# A helical minibinder on the surface of TsaE

## The covered surface

The binder covers a stretch of β-strand on the target, together with the loops and helices around it. This surface is largely aromatic and aliphatic, with exposed backbone in one loop and charged side chains at the rim. The target is the tRNA threonylcarbamoyladenosine biosynthesis protein TsaE from Archangiaceae, and the binder is a three-helix protein of 63 residues. All structures and outcomes described here come from computation, and none has been measured.

Target sequence: MSTPLLSRTVLSGSPEETHRLGLLLGRLLQPGDFVGLVGDLGAGKTHLVRGVAEGAGVSRSEVASPTFAIVYPYRGRVPLYHADLYRLSDYDELYATGFMDLVGSDGAVLVEWLDRIPEAAPREFLRVTLRYSGEESRELVAEAWGSRPTELLEAWLPADR

Starting binder sequence: MDEVERFFYRAYRGLPKTPEGRRLYMRLLRAFARSGGDRRSVMRELEREFRRFIRRERRRRRR

Here is the predicted structure of the unmutated complex.
Amino acid sequence: MSTPLLSRTVLSGSPEETHRLGLLLGRLLQPGDFVGLVGDLGAGKTHLVRGVAEGAGVSRSEVASPTFAIVYPYRGRVPLYHADLYRLSDYDELYATGFMDLVGSDGAVLVEWLDRIPEAAPREFLRVTLRYSGEESRELVAEAWGSRPTELLEAWLPADR
Amino acid sequence: MDEVERFFYRAYRGLPKTPEGRRLYMRLLRAFARSGGDRRSVMRELEREFRRFIRRERRRRRR
């Protein structure tokens, strides 16, 4: 894995802040964007993912917390494909699903458990690592590879003064 | 498990691991994600397309 073009760290002190961060990211998503989530997220992952879907324009009544689906499609401002790699064994199994056809296509891709199959990531993507920093607090480390993911990260988490 | 998750879980598990099955799975995902309007109506259309594919697969095997 090469060095990212941009890296930002932010602390979220509550589930509400984590959801808000998701909302902001979702508003910025464009077709072709790939966002990978890594780390042990617990309920924090759920808050972030739901925020992203809502920010991308998915109706609140359609926002789900899928458990068993490999890929869950959302009807947002642009198509949003939520994938969870936890139950997959390896890249060959992922490839056989046709998932790679969604990468770089008509919508944005949001992938949980990317570290299970790091090869799922395209050359240009945004990776968000969430870690516990307290019971309800999370540290988010966002890393961008490529021109567009860097622009996305700059818009999402702009530098302070 | 909501209706959308149940359908796509079934499709993932039930479609053959062939280029044809993979193409249908991806097409169903994209069709839903690009759709508008009543969710139940969209899911009925996708279910019909899924069933048509399965029927065609059964006919191929009998030949």
């Amino acid at each position: 894995m090469s060095t990212p073009l941009l890296s930002r760290t932010v602390l979220s002190g509550s589930p509400e802040e984590t959801h808000r961060l998701g909302l902001l990211l979702g508003r910025l998503l464009q077709p072709g964007d790939f966002v990978g989530l890594v780390g042990d997220l617990g309920a924090g992952k759920t808050h972030l993912v739901r925020g992203v879907a809502e920010g991308a324009g998915v109706s609140r009544s359609e926002v789900a917390s899928p458990t068993f689906a490999i890929v869950y499609p959302y009807r947002g401002r642009v198509p949003l494909y939520h994938a969870d790699l936890y139950r997959l064994s390896d890249y060959d199994e992922l490839y056989a699903t046709g998932f790679m056809d969604l990468v770089g296509s008509d919508g944005a891709v949001l992938v949980e458990w990317l570290d299970r199959i790091p090869e799922a990531a395209p050359r240009e993507f945004l990776r968000v690592t969430l870690r516990y920093s307290g019971e309800e607090s999370r540290e988010l480390v966002a890393e961008a590879w490529g021109s567009r993911p860097t622009e996305l990260l700059e818009a999402w988490l702009p530098a302070d003064r | 498990m909501d209706e959308v998750e149940r359908f796509f879980y079934r499709a993932y598990r039930g479609l053959p691991k062939t280029p044809e099955g993979r193409r249908l799975y991806m097409r169903l995902l994209r069709a839903f994600a690009r759709s508008g309007g009543d969710r139940r109506s969209v899911m009925r259309e996708l279910e019909r397309e899924f069933r048509r594919f399965i029927r065609r697969e059964r006919r191929r095997r009998r030949r």

Helix 1 of the binder and the residues before it lie along target residues 66 to 73. Helix 2 runs from target Thr97 past Leu102 to Asp106, the following loop meets target Arg75, and helix 3 touches target Glu62. Replacements are always in the binder, and each mutant is compared with the parent, the best design up to that point.

## Helix 2 and its flanking loops

The mutant combining p.Phe32Tyr, p.Arg34Glu and p.Arg39Leu ranks far lower than the starting design. In the parent, binder Phe32 rests on target Pro73 and Arg75, binder Arg34 forms a salt bridge with target Asp106, and binder Arg39 lies against target Glu62. The mutant cannot be placed reliably. Losing positive charge beside acidic residues is a plausible cause, but the three effects cannot be separated.

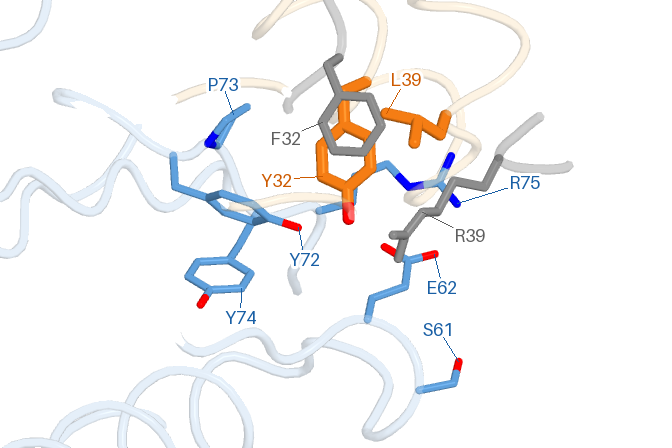
Here p.Phe32Tyr and p.Arg39Leu are laid onto the parent's pose near target Glu62, Pro73 and Arg75, with old side chains gray, new ones orange and target residues blue. Dashes in these pictures mark polar contacts in a single prediction; a bond that most other predictions lack is treated as absent in the text.

Together, p.Leu29Met, p.Phe32Ile and p.Gly37Ala are computed to be strongly unfavorable, leaving no dependable pose. The parent's Leu29 and Phe32 both cover target Pro73, while its Gly37 backbone hydrogen-bonds to target Arg75. Reshaping the hydrophobic pair and restricting the loop could each contribute.

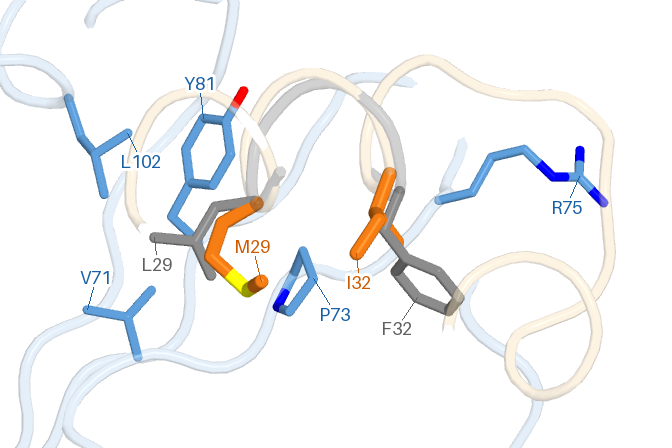
The replacements p.Leu29Met and p.Phe32Ile are shown beside target Val71, Pro73 and Arg75.

The replacement p.Pro16Thr is predicted to improve binding. Proline, in the binder loop between helices 1 and 2, makes no lasting target contact, whereas threonine packs against target Thr97. The new contact, perhaps helped by a freer backbone, may explain the gain. This mutant becomes the parent.

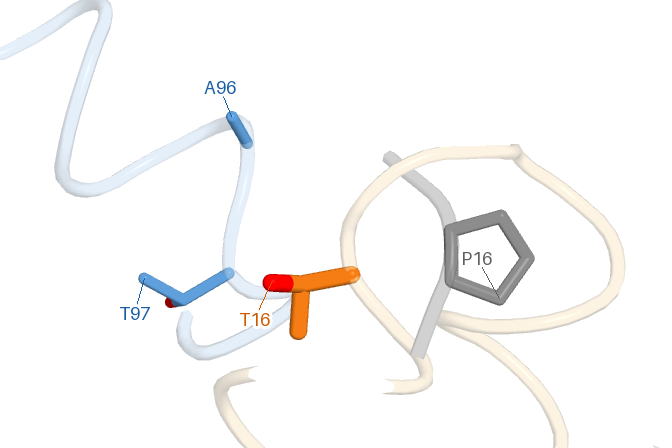
The site of p.Pro16Thr is shown by target Ala96 and Thr97, with the old binder laid onto the new pose.

## The N-terminal segment and the hydrophobic center

For p.Glu5Gln, the predicted effect is negative. Glu5 of binder helix 1 hydrogen-bonds to the backbone of target Thr67, Phe68 and Ala69. Glutamine bonds instead to the backbone of target Ser65, and although binder Tyr12 gains a contact with target Ala69, binder Asp2 and Thr16 lose theirs. A carboxylate can accept hydrogen bonds from a row of backbone NH groups, a role the neutral amide probably fills less well.

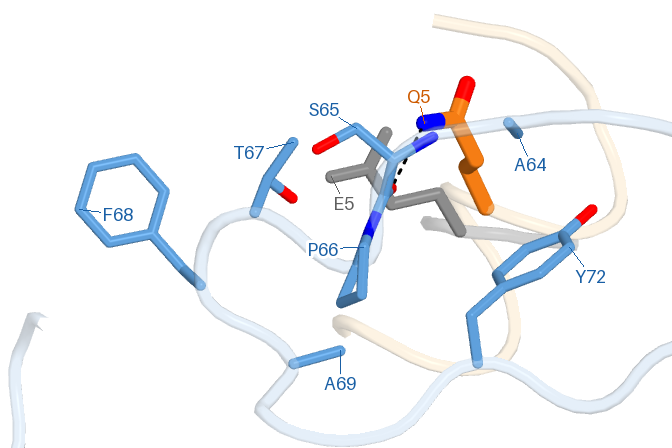
The replacement p.Glu5Gln is shown against the target loop from Ala64 to Ala69, with Tyr72.

A mutant carrying p.Phe8Asn, p.Met26Ile and p.Leu29Gln is far inferior by the score and has no trustworthy pose. In the parent, binder Phe8 and Leu29 meet target Pro73, and binder Met26 covers target Gly98, Phe99, Asp101 and Leu102. Polar amides seem ill suited to the nonpolar proline ring, although no single replacement can be blamed.

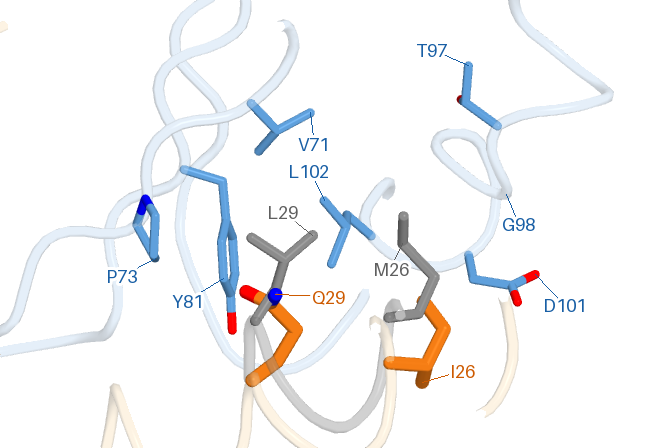
Both p.Met26Ile and p.Leu29Gln are laid onto the parent's pose near target Val71, Pro73, Gly98 and Leu102.

The set p.Met1Trp, p.Asp2Leu and p.Thr16Val is predicted to impair binding severely. Binder Met1 had rested on target Phe68 and binder Asp2 had hydrogen-bonded to target Tyr72, but neither new side chain holds a contact. Binder Val16 only grazes target Ala96 and Thr97. Added hydrophobicity apparently does not compensate for these combined losses.

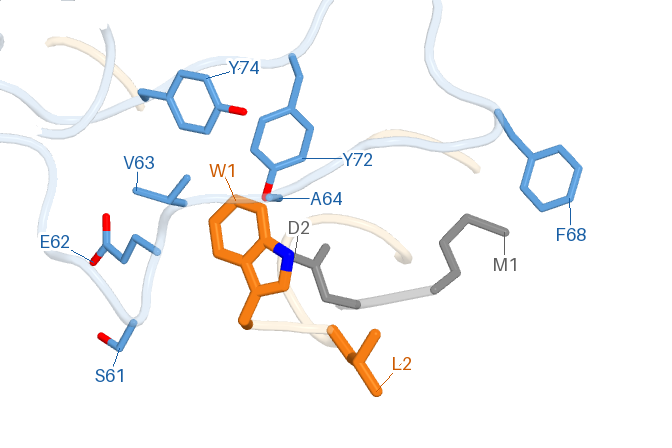
The replacements p.Met1Trp and p.Asp2Leu are shown near target Phe68 and Tyr72.

## The face of helix 2

With p.Arg22Gln, the mutant ranks level with the parent, which is retained. Like arginine, glutamine at this helix 2 position hydrogen-bonds to the backbone of target Ala96 and packs against Ala96 and Thr97; it also reaches target Gly98. A flexible hydrogen-bond donor seems sufficient, with or without charge.

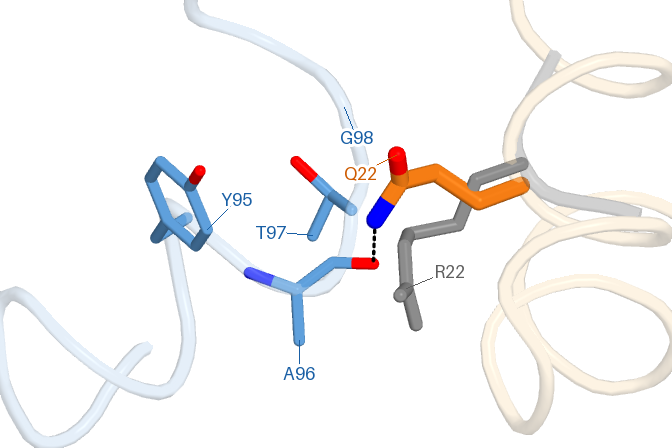
The replacement p.Arg22Gln is shown beside target Ala96, Thr97 and Gly98.

The combination of p.Asp2Met, p.Ala33Ile and p.Arg39Tyr ranks much lower, and its position on the target is uncertain. It removes the side chain that bonds to target Tyr72, changes the one beside target Glu62, and enlarges the alanine that fits against target Pro79 and Tyr81. Crowding at that alanine is one possible cause among several.

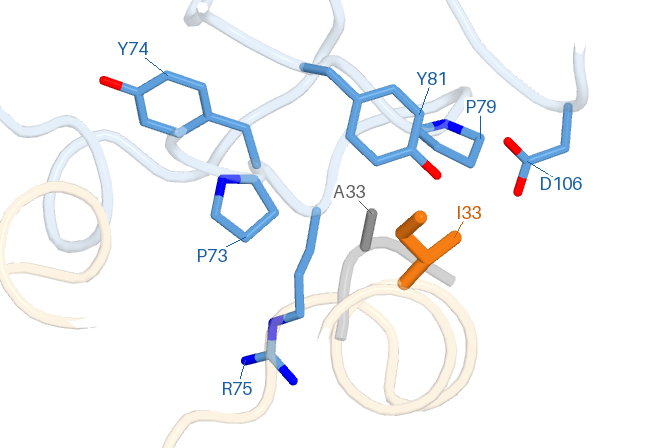
The replacement p.Ala33Ile is laid onto the parent's pose by target Pro79 and Tyr81.

The replacement p.Leu29Ile is computed to be neutral and is not carried forward. Isoleucine keeps leucine's contacts with target Val71 and Pro73 and extends to target Tyr81 and Leu102, while binder Asp2 stops packing on target Tyr72. Either branched aliphatic side chain appears to suit this patch.

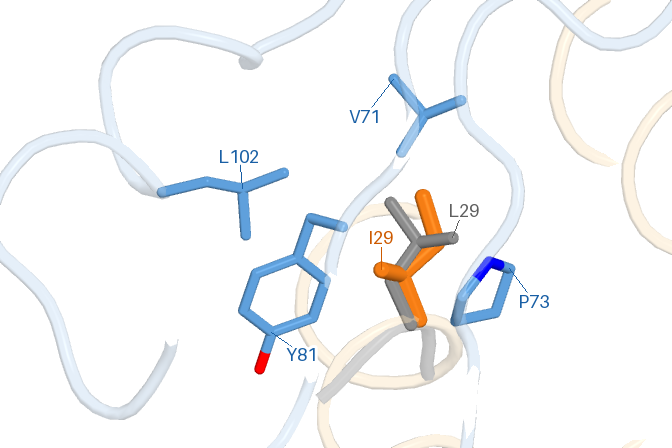
The replacement p.Leu29Ile is shown among target Val71, Pro73, Tyr81 and Leu102.

The predicted effect of p.Arg34Gln is negligible, so arginine stays. The salt bridge from the end of binder helix 2 to target Asp106 becomes a hydrogen bond. This suggests that the charge pair contributes little, as is common at a solvent-exposed rim.

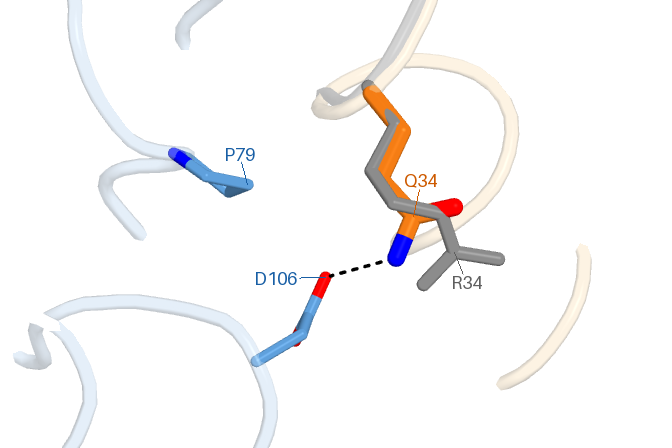
The replacement p.Arg34Gln is shown near target Pro79 and Asp106.

The p.Arg22Tyr mutant is inferior by the score. Tyrosine packs on target Gly98 and hydrogen-bonds to target Asp101, but gives up the bond to the target's Ala96 backbone. Binder Thr16 also leaves target Thr97. Glutamine kept the backbone bond without penalty, so the rigid ring's failure to do so may explain the difference.

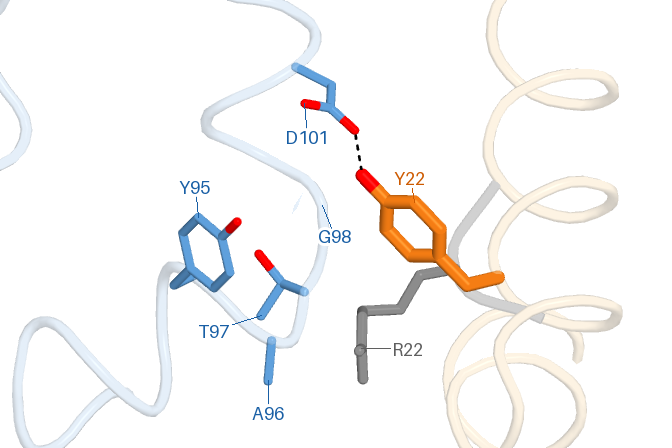
The replacement p.Arg22Tyr is shown with target Ala96, Thr97, Gly98 and Asp101.

## The Arg75 rim and neighboring helical contacts

Introducing p.Gly36Glu, p.Gly37Arg and p.Glu49Leu is computed to be unfavorable. Binder residue 37 keeps its backbone hydrogen bond to target Arg75, residue 36 loses a faint contact with it, and residue 49 in helix 3 stays clear of the target. Further away, binder Asp2, Glu5 and Tyr12 lose contacts with target Tyr72, Ala69 and Thr97, respectively. Replacing the flexible glycines may shift the binder, though the helix 3 change cannot be excluded.

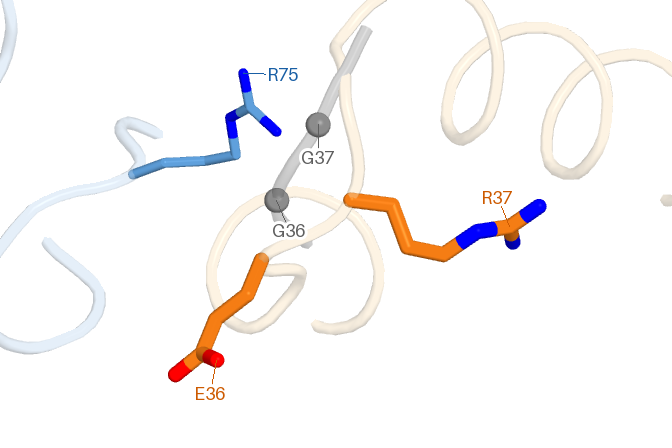
The replacements p.Gly36Glu and p.Gly37Arg are shown beside target Arg75.

The p.Val4Leu mutant ranks about the same as the parent and is set aside. Both side chains pack from helix 1 onto target Tyr72. Binder Arg39 exchanges its packing on target Glu62 for a salt bridge and hydrogen-bonds to target Tyr72, with no net predicted benefit.

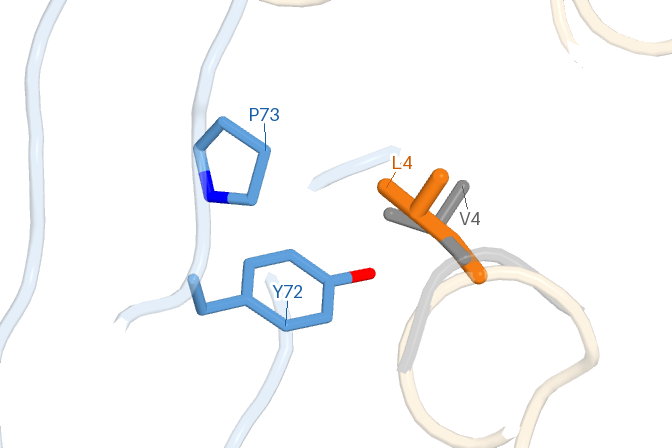
The replacement p.Val4Leu is shown against target Tyr72 and Pro73.

For p.Arg34Pro, the predicted effect is strongly negative, and no credible pose remains. Arginine had paired with target Asp106, but glutamine showed that the salt bridge is dispensable. Proline lacks the backbone NH needed within a helix, so distortion of helix 2 is the likelier explanation.

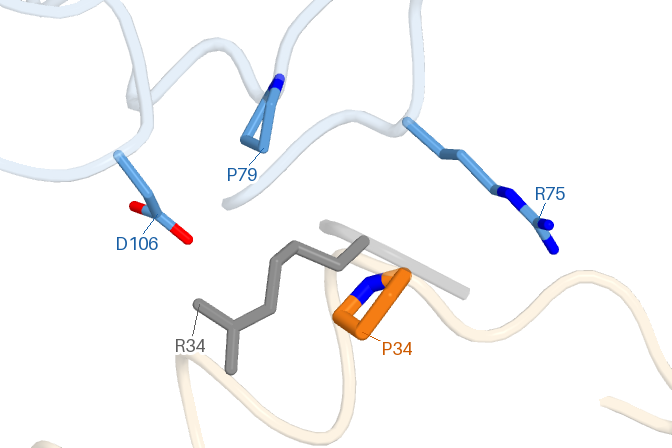
The replacement p.Arg34Pro is shown near target Arg75, Pro79 and Asp106.

The replacement p.Leu29Asn is predicted to impair binding. The binder adopts a different pose, in which asparagine touches target Ile70 and hydrogen-bonds to its backbone instead of covering target Val71 and Pro73. Since isoleucine is tolerated here, the position appears to need a nonpolar side chain.

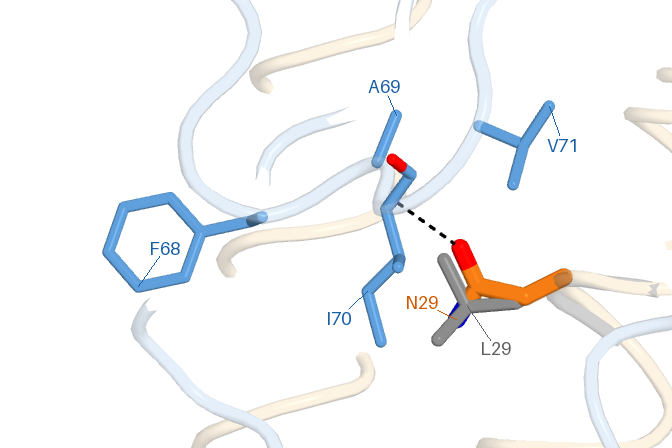
The site of p.Leu29Asn is shown near target Ile70 and Val71, with the old binder laid onto the new pose.

Combined, p.Tyr25Met, p.Ser35Asp and p.Gly36Ser rank far lower. Binder residues 25 and 36 touch the target only lightly before and after, while Asp35 turns serine's hydrogen bond with target Arg75 into a salt bridge. Binder Arg39 pairs with target Glu62 but also comes close to target Arg75. That repulsion may contribute, yet the contacts do not clearly account for so large a drop.

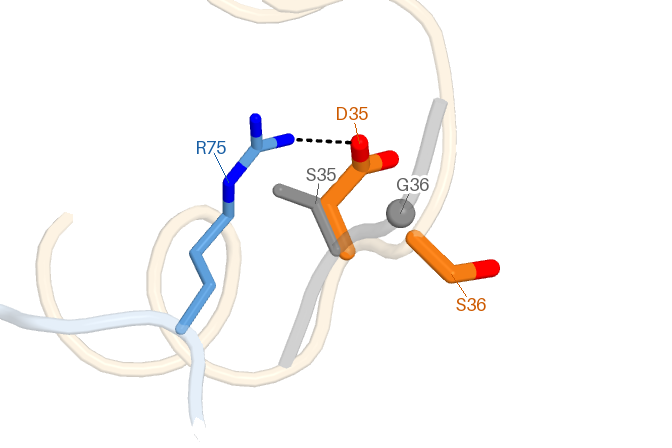
The replacements p.Ser35Asp and p.Gly36Ser are shown next to target Arg75.

The mutant with p.Glu5Ser, p.Ala33Phe and p.Arg34Tyr is computed to be highly unfavorable and cannot be positioned with confidence. Serine is probably too short to reach the target loop that binder Glu5 engages. The new rings occupy positions that faced target Pro79, Tyr81 and Asp106, where crowding could add to the damage.

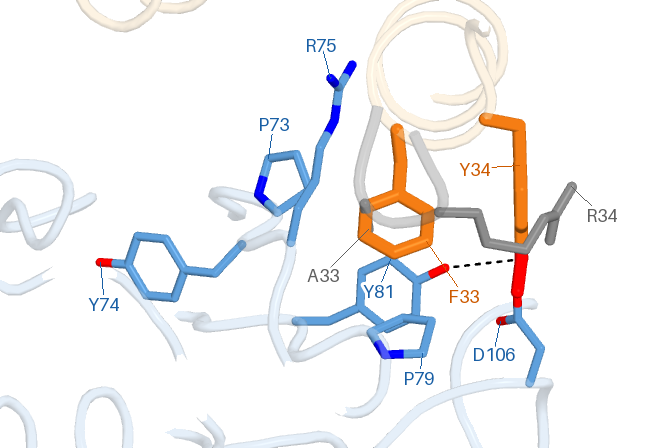
The replacements p.Ala33Phe and p.Arg34Tyr are shown by target Pro79, Tyr81 and Asp106.

By the score, p.Val42Asp is greatly inferior. Valine in binder helix 3 merely brushes target Arg75, whereas aspartate forms a salt bridge with it. Binder Glu5 and Phe8 gain contacts around target Tyr72, but binder Met1 and Asp2 lose their hold on target Phe68 and Tyr72. A charge here may disturb the packing of the binder's own helices and so displace its N-terminus.

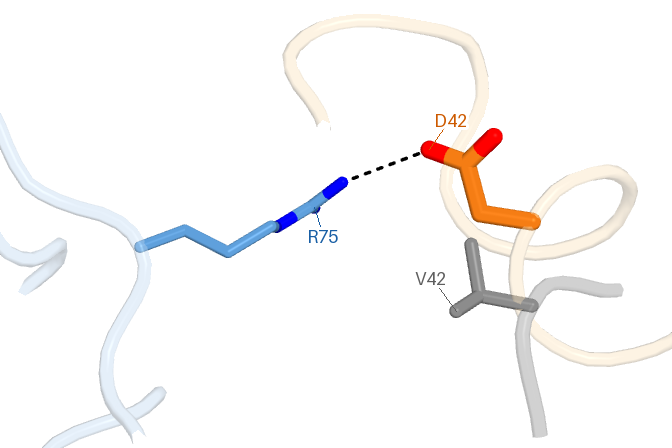
The replacement p.Val42Asp is shown beside target Arg75.

Together, p.Met26Ile, p.Arg30Lys and p.Glu47Asp are predicted to improve binding, and this mutant becomes the parent. Binder Ile26 keeps methionine's contacts with target Gly98, Asp101 and Leu102 but not Phe99. Binder Lys30 lies on target Leu102 and Asp106 as arginine did, and residue 47 in helix 3 makes no lasting contact. The contacts do not explain the gain, and no replacement can be credited alone. The result does suggest that Ile26 was not the main fault when it accompanied p.Phe8Asn and p.Leu29Gln.

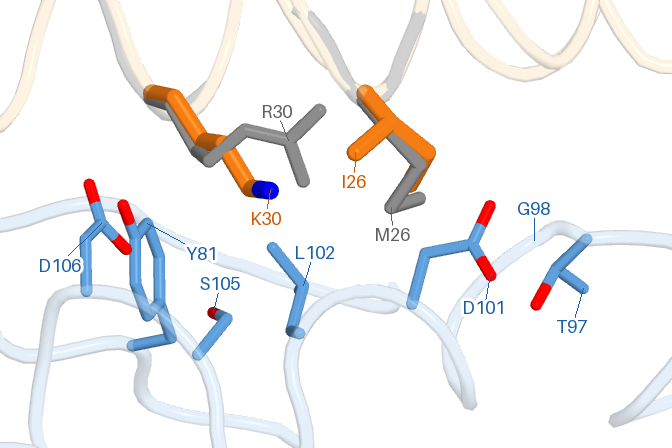
The replacements p.Met26Ile and p.Arg30Lys are shown against target Gly98, Asp101, Leu102 and Asp106.

## The interface as a whole

The best design carries p.Pro16Thr, p.Met26Ile, p.Arg30Lys and p.Glu47Asp. It ranks far higher than the starting design, and its interface is predicted with confidence.

Final binder sequence: MDEVERFFYRAYRGLTKTPEGRRLYIRLLKAFARSGGDRRSVMRELDREFRRFIRRERRRRRR

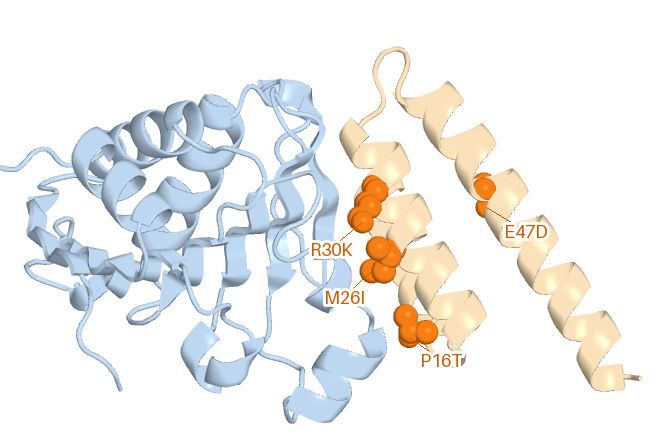
The final complex is shown with the target pale blue, the binder pale orange and the side chains that differ from the start as orange spheres.

The predictions favor a binder that offers a carboxylate at position 5 to the backbone of target residues 67 to 69, and a branched aliphatic side chain at position 29 to target Val71 and Pro73. Near target Ala96 and Thr97, they favor threonine over proline at binder position 16 and a flexible hydrogen-bond donor, arginine or glutamine, at 22. Binder Ile26 and Lys30 are compatible with the surface around target Leu102, and position 34 accepts arginine or glutamine beside target Asp106.

Other binder residues seem worth keeping, although they were changed only in combination: Met1 and Asp2 at target Phe68 and Tyr72, aromatic Phe8 and Phe32 over target Pro73, small Ala33 against target Tyr81, and the serine and glycines of the loop by target Arg75.

The predictions disfavor a polar side chain at binder position 29, tyrosine at 22, proline at 34 and aspartate at 42. No mutant with a new salt bridge to target Arg75 ranks higher, so the modelled preference is to preserve the nonpolar center and the hydrogen bonds to the target backbone before adding charge at the rim.